# Designing a minibinder against a winged helix-turn-helix regulator

Our target is a winged helix-turn-helix transcriptional regulator from Bacillota.

Target sequence: MAELLEVLRSLADETRYKLIKLLLQYDYCVSALAKKLNISESAVSQQLKVLRQAGLIKGDKRGYYTHYYVERQLLQQAAQDLEQLAHLAPRSTACPHPNKGSCRCERREKDE

Starting binder: GPDAYEIIHRVDRELYELMKEKGEKNFEKALIEALEKYYNVDEELKELVKEENEKLLKLPEEEREKFIKQTMDKVMEYMERKMQ

Folding the sequences together gives this model.
């Protein structure tokens, strides 16, 4: 899941996570985000670039400000992918490949 | 309820529609009209907008859009202080 890893990497930062939470509530501009987080507009713009390159946010230019919004579908897909990962069936300790005679599947993956 | 940043976002869209799409050329009129849809505009804010409009009219055309954004920042900061 290349898209999942890109989304997770983009969210793996405290400032970017806070930005996403704010943008899920309302499609703020850079000035509003900077004021709400008490950081510079330059810092916000740098972090928004990372989120935009991952496809997680987009800019709406209908106005004198650019208003950023979250691609909820991408975030929802990442959540579904994580849920599927958490539900992967454990591998059976019994051999899944019927070999006549001895079964090599009994060896541990971490055997040296 | 909406905070100052949410109000300015709505005002920004409204102002852009009035001036860019509907052809309104009076910035003071357009900004006050947009603000009044979402905010109770007091006399101090009207004076701020009037002063900013006077400065805008002295600017070359190519600098006006940047100035309008700066005025919107000032209006947002004004509303934030009053709403706290």
């Amino acid at each position: 899941m290349a898209e999942l890893l890109e989304v997770l990497r983009s969210l793996a930062d405290e400032t970017r996570y806070k930005l996403i939470k704010l943008l899920l509530q309302y499609d703020y501009c850079v000035s509003a985000l900077a004021k709400k987080l008490n950081i510079s507009e330059s810092a916000v713009s740098q972090q928004l670039k990372v989120l935009r390159q991952a496809g997680l946010i987009k800019g709406d230019k209908r106005g004198y400000y650019t208003h950023y919004y979250v691609e909820r579908q991408l975030l929802q897909q990442a959540a579904q992918d994580l849920e599927q990962l958490a539900h992967l069936a454990p591998r059976s300790t019994a051999c899944p490949h019927p070999n006549k005679g001895s079964c090599r599947c009994e060896r541990r993956e971490k055997d040296e | 309820g909406p905070d100052a940043y949410e109000i300015i976002h709505r005002v920004d869209r409204e102002l852009y529609e009035l001036m860019k799409e509907k052809g309104e050329k009076n910035f003071e009129k357009a900004l006050i009209e947009a603000l009044e849809k979402y905010y109770n505009v007091d006399e101090e804010l009207k004076e701020l907008v009037k002063e900013e409009n006077e400065k805008l009219l002295k600017l070359p055309e190519e600098e006006r859009e940047k100035f309008i954004k700066q005025t919107m920042d000032k209006v947002m900061e004004y509303m934030e202080r009053k709403m706290q």

Every structure and outcome here is computed, and none has been measured in an experiment.

## The contact face of helices 1 and 4

We begin with the starting design as our reference. The binder with Y5Q and M19W is predicted to underperform it. Binder Y5 lies against target Y28, A32, K35 and K36, while binder M19 only grazes target Y64. The mutant cannot be placed confidently, so the lost ring and the added bulk both remain suspects.

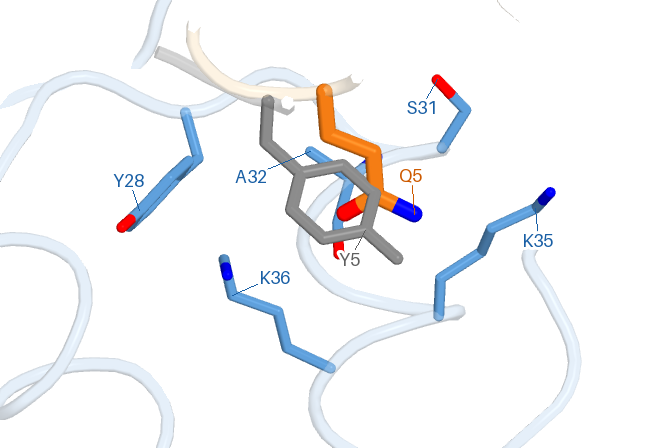
Y5Q near target Y28, A32, K35 and K36, with the old side chain gray, the new one orange and target residues blue. The close-ups each come from a single predicted structure, whose polar contacts are dashed; the description keeps to bonds found in a majority of the models.

For R13N with I68W, the model reports greatly impaired binding. In the reference, R13 forms salt bridges with target D27 and D60, and I68 rests on target Y64. Again no reliable pose emerges. Tryptophan may crowd that tyrosine, but we cannot separate the mutations.

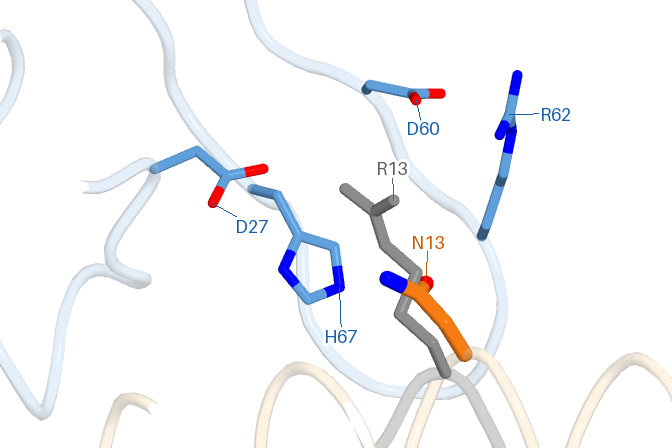
R13N beside target D27, D60, R62 and H67.

The K20Q and M72Q pair seems to do little to predicted binding. Binder Q20 hydrogen-bonds to target Y64 where lysine packed, and binder Q72 meets target Y65 as methionine did. Glutamine apparently has the reach for both jobs. The reference stays.

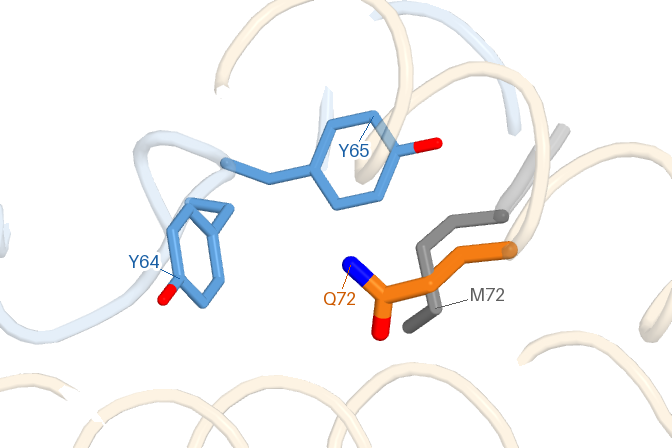
M72Q beside target Y64 and Y65.

With R13I and Y39F, binding is expected to increase. Binder position 13 gives up both salt bridges, but also stops holding a positive charge near target R62, which isoleucine just brushes. Relieving that repulsion may outweigh the loss. Binder M76 also gains contact with target A32, while position 39 has no stable target contact either way. This mutant becomes the reference.

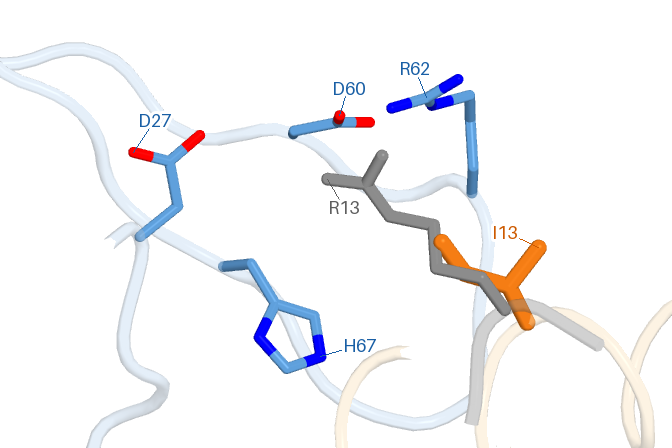
R13I among target D27, D60, R62 and H67.

Introducing E6Q and L15Q is predicted to lower binding. Binder Q6 touches target Y26 and Y28 but lacks glutamate's backbone hydrogen bond to Y26. Binder Q15 still meets target Y64, although binder Y16 and K20 lose their packing there. Staying in contact may not be enough at these tyrosines.

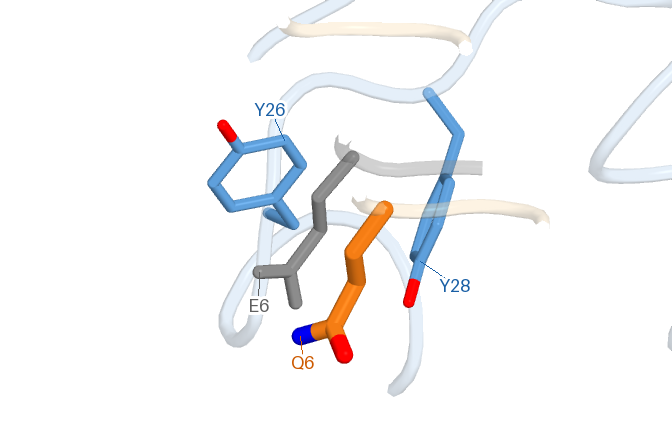
E6Q beside target Y26 and Y28.

## The binder's loops and the patch around target Y64 and Y65

Next comes the binder carrying N26Q and N40G, which outperforms the reference in predicted binding. Neither loop position holds the target, before or after. Elsewhere, binder I13 settles against target R62, binder M19 replaces K20 against target Y64, and binder E65 gains a salt bridge to target K61. The effect looks indirect, perhaps through glycine easing a turn. We carry both mutations forward.

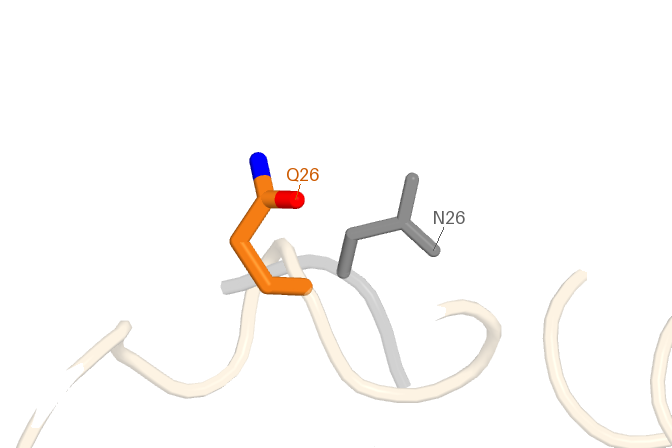
N26Q, with no target residue close enough to draw.

The binder with L15V and E65A falls below this new reference in modelled binding. The shorter valine hardly reaches target Y64, and alanine keeps contact with that ring but forfeits the salt bridge to target K61. Either loss could matter.

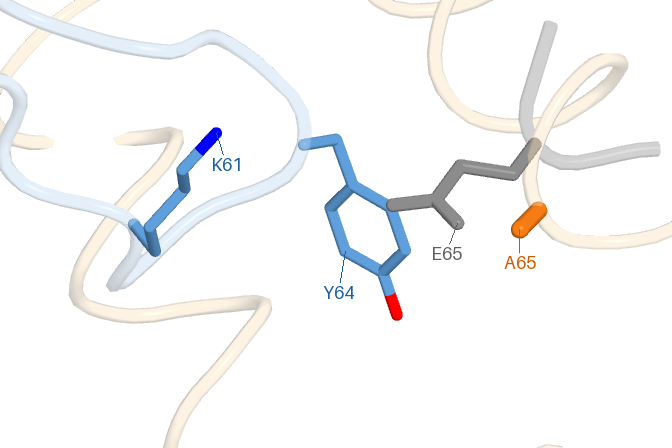
E65A beside target K61 and Y64.

For I8K with D73Y, the prediction is severely impaired binding. Binder D73 hydrogen-bonds to target S31 and Y65, whereas tyrosine merely skims Y65. Binder K8 adds a charge with only glancing contacts, and binder D12 loses its bond to target H67. The missing hydrogen bonds plausibly contribute.

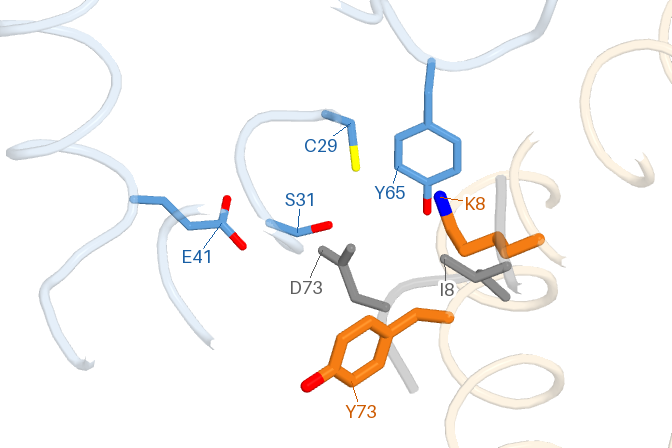
D73Y and I8K with target C29, S31, E41 and Y65.

The D12K and Y16E pair seems to hurt predicted binding badly, leaving no trustworthy pose. In the reference, D12 hydrogen-bonds to target H67 and the backbone of target Y64 and Y65, while Y16 covers target R62, G63 and Y64. Lysine cannot accept hydrogen bonds as aspartate does, and glutamate lacks a broad ring, so both probably suit this loop poorly.

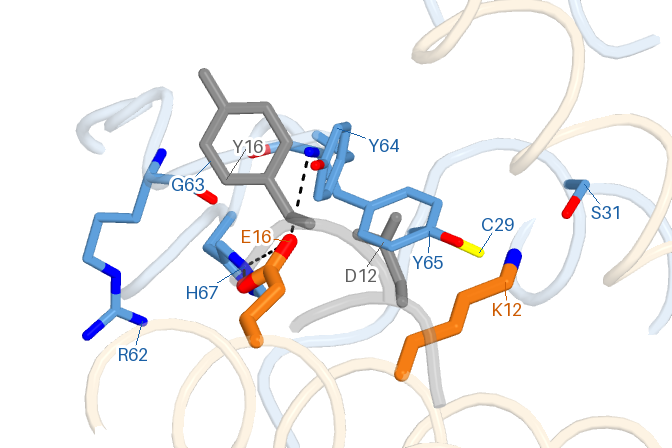
D12K and Y16E with target R62, G63, Y64, Y65 and H67.

## Target Y26 and Y28, and the loop from R62 to Y65

Once we make E6Y and Y16S, binding is expected to fall sharply. Binder E6 hydrogen-bonds to target Y28 and has a backbone hydrogen bond with target Y26; its replacement keeps only packing on Y26. Binder S16 finds a hydrogen bond to the backbone of target R62, which apparently cannot rescue the pair.

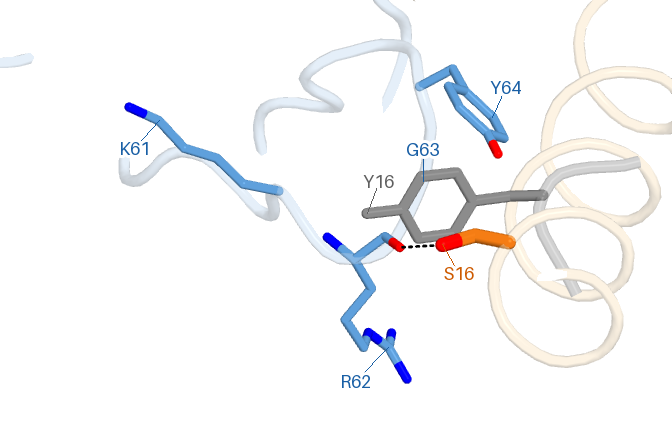
Y16S beside target R62, G63 and Y64.

Introducing E6F and E65W greatly lowers computed binding. The new rings rest on target Y26 and Y64 respectively, but the hydrogen bonds of binder E6 and the salt bridge to target K61 disappear. Aromatic bulk seems a poor exchange for these polar contacts.

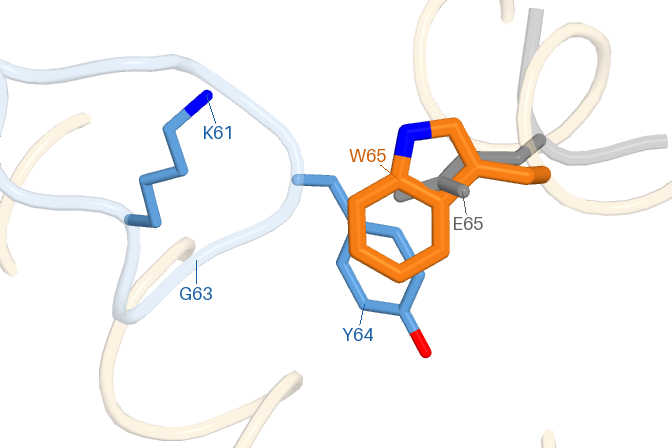
E65W near target K61, G63 and Y64.

Now take the binder carrying K69Q and D73E, which is predicted to bind far less well than the reference. Binder Q69 keeps its packing and adds backbone hydrogen bonds with target Y64 and Y65. Binder E73, however, loses the bonds to target S31 and Y65 while staying near the like charge of target E41. Its charge is unchanged, suggesting that length matters here.

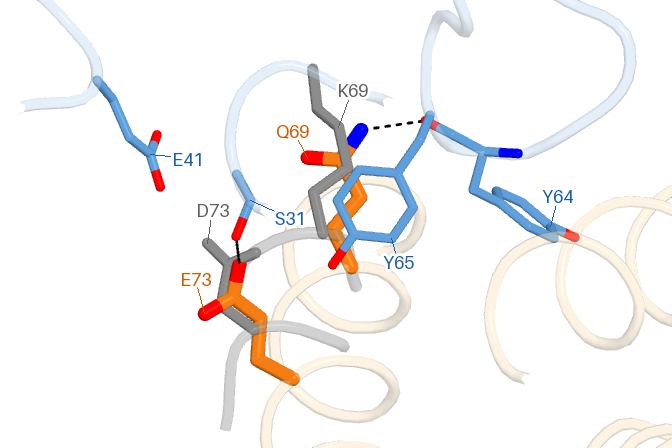
D73E and K69Q with target S31, E41, Y64 and Y65.

The binder with I13D and M76R trails the reference by a wide margin in predicted binding. Aspartate does form a salt bridge with target R62, but arginine abandons methionine's packing against target S31 and A32. Binder H9 and D12 also lose hydrogen bonds to target Y26 and H67, respectively. A new charge pair need not improve the whole interface.

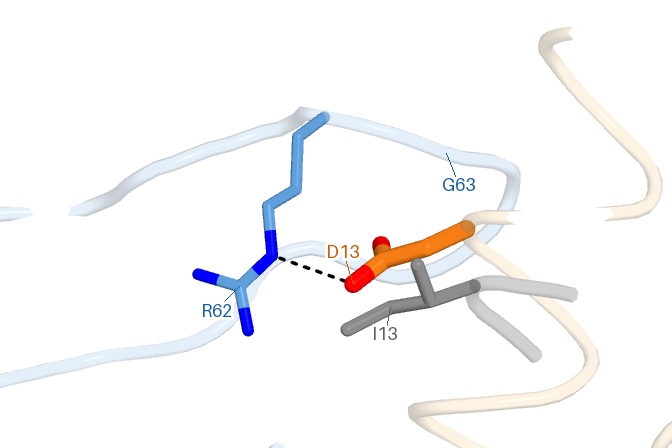
I13D beside target R62 and G63.

For E6W with M72H, the model gives much weaker binding. Histidine preserves contact with target Y65, but tryptophan keeps only packing against target Y26, and binder H9 lets go of that tyrosine. Disruption around Y26 is the more visible explanation, though histidine could contribute.

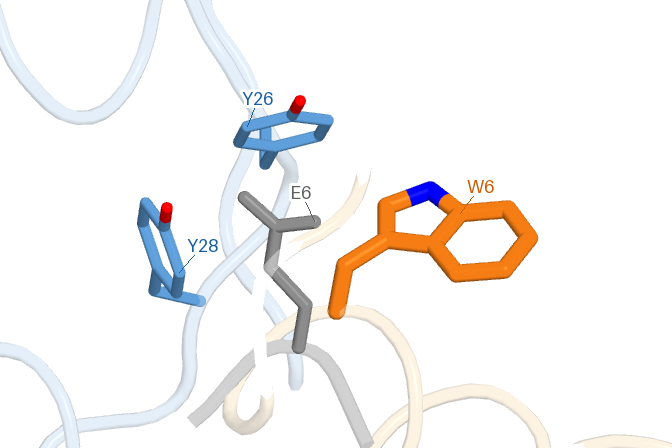
E6W beside target Y26 and Y28.

## Helix 4 beside target Y64

The I68K and R81K pair seems to help predicted binding. Binder K68 still lies against target Y64, plausibly through its hydrocarbon stem, and position 81 makes no lasting target contact. Binder F27 joins that tyrosine as binder Y16 and M19 leave it, and binder I8 meets target Y65. Binder E17 gains a salt bridge to target R62, while the bridge to target K61 goes. These trades single out neither mutation, and both enter the reference.

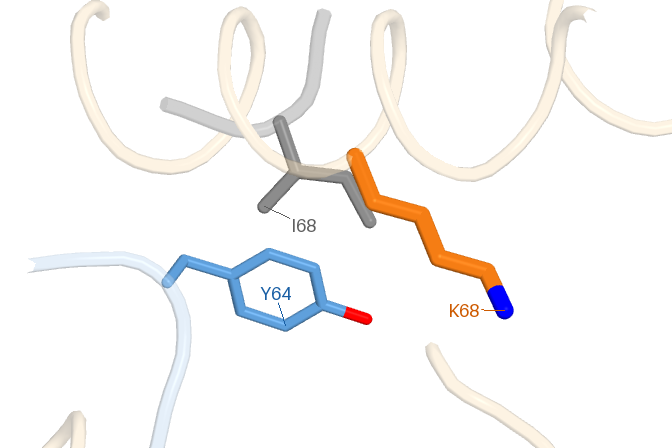
I68K beside target Y64.

## Helix 1 and its neighbours

With D3L and E6D in place, binding is expected to drop far below the reference. Leucine loses the salt bridge to target K36. Binder D6 takes over that bridge and keeps the backbone bond with target Y26, but no longer engages target Y28. Aspartate may be too short to stand in for glutamate.

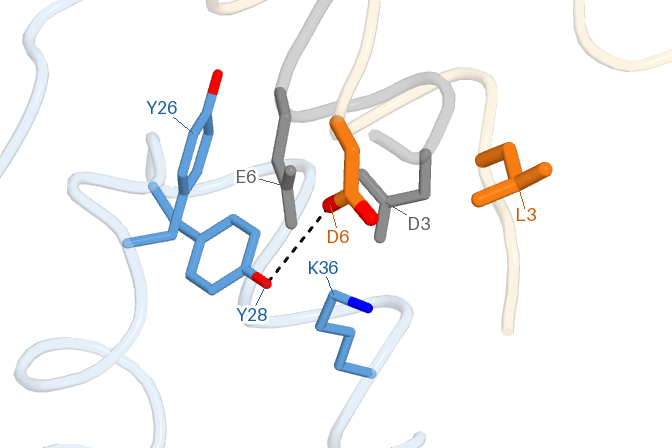
E6D and D3L with target Y26, Y28 and K36.

Introducing E6Q and K69G is predicted to weaken binding greatly. Glutamine again touches target Y26 and Y28 without glutamate's hydrogen bonds. Glycine removes the side chain that lay against target Y64 and Y65, and may also loosen the binder's helix 4.

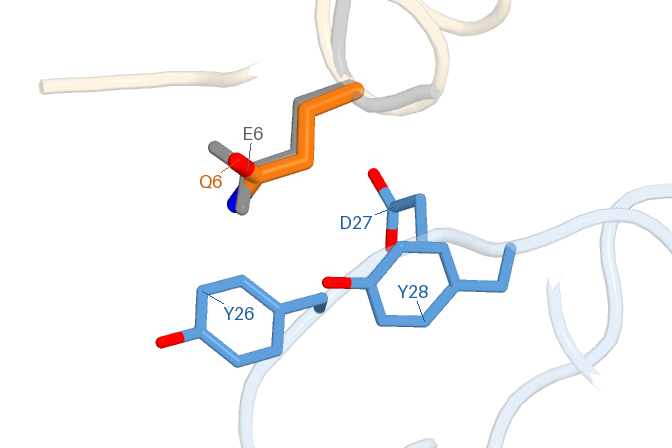
E6Q near target Y26, D27 and Y28.

Consider the binder carrying H9A and D73A, which underperforms the reference in modelled binding. Binder H9 hydrogen-bonds to target Y26 and leans on target H67, while binder D73 bonds to target Y65. The alanines manage only faint contacts. A new salt bridge from binder R10 to target D27 may cushion the loss.

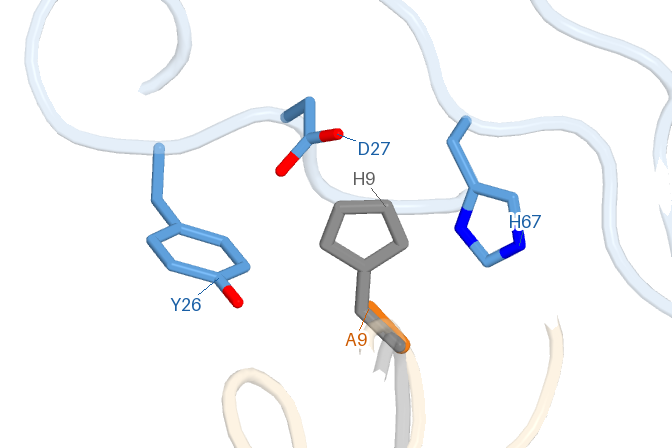
H9A among target Y26, D27 and H67.

The binder with E6L and Y16V is predicted to bind far more weakly than the reference. Leucine fits against target Y26 and Y28 without hydrogen bonding, valine scarcely reaches target R62 and G63, and binder E17 loses its salt bridge to target R62. Hydrophobic character alone appears insufficient for this pair.

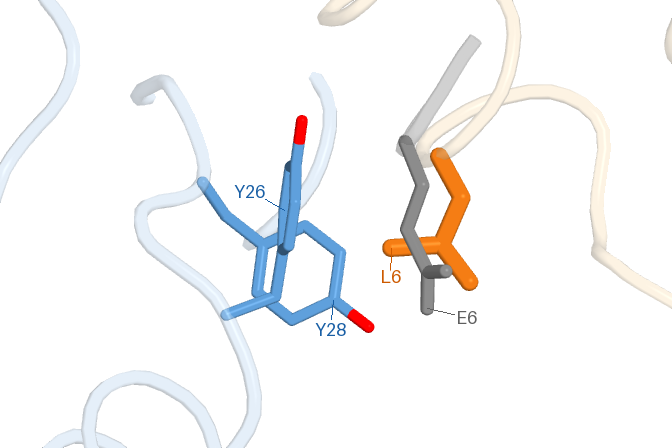
E6L beside target Y26 and Y28.

## The whole interface

The best design carries R13I, N26Q, Y39F, N40G, I68K and R81K. It is predicted to be far better than the start, and its interface is modelled with confidence.

Final binder: GPDAYEIIHRVDIELYELMKEKGEKQFEKALIEALEKYFGVDEELKELVKEENEKLLKLPEEEREKFKKQTMDKVMEYMEKKMQ

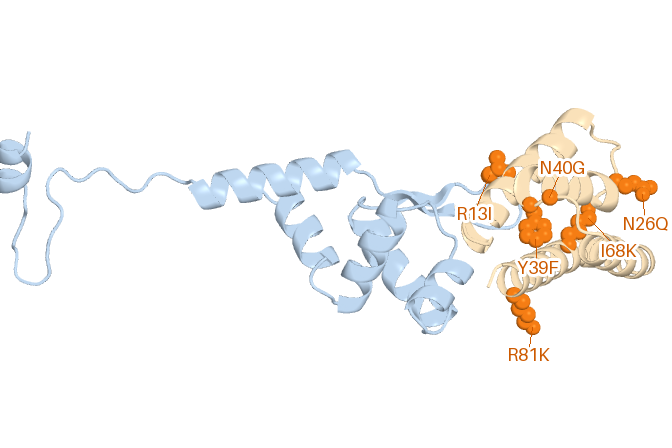
The final complex, with the target pale blue, the binder pale orange and side chains that differ from the start as orange spheres.

So what does this target want? Our mutations come in pairs, so preferences at single positions are inferences. The predictions favor precisely placed hydrogen bonds: binder E6 to target Y26 and Y28, binder H9 to target Y26, binder D12 to target H67 and the backbone of Y64 and Y65, and binder D73 to target Y65. Every mutant that replaces one of these fares worse, even those that keep the acid and alter its length.

Around these bonds, the predictions favor broad packing. Binder Y5 offers a ring to target Y28, A32 and K35, and binder Y16 offers one to target R62 and G63. Binder L15, F27, K68, K69, M72 and M76 supply hydrocarbon surface around target Y64 and Y65, with glutamine apparently tolerated at 72. Isoleucine is favored at binder position 13, beside target R62, while binder D3, E17 and E80 pair with target K36, R62 and K35, respectively.

The predictions argue against trading the hydrogen-bonding acids for bulky rings, reversing the charge at binder position 12, or trimming the side chains that pack along the target loop from R62 to Y65.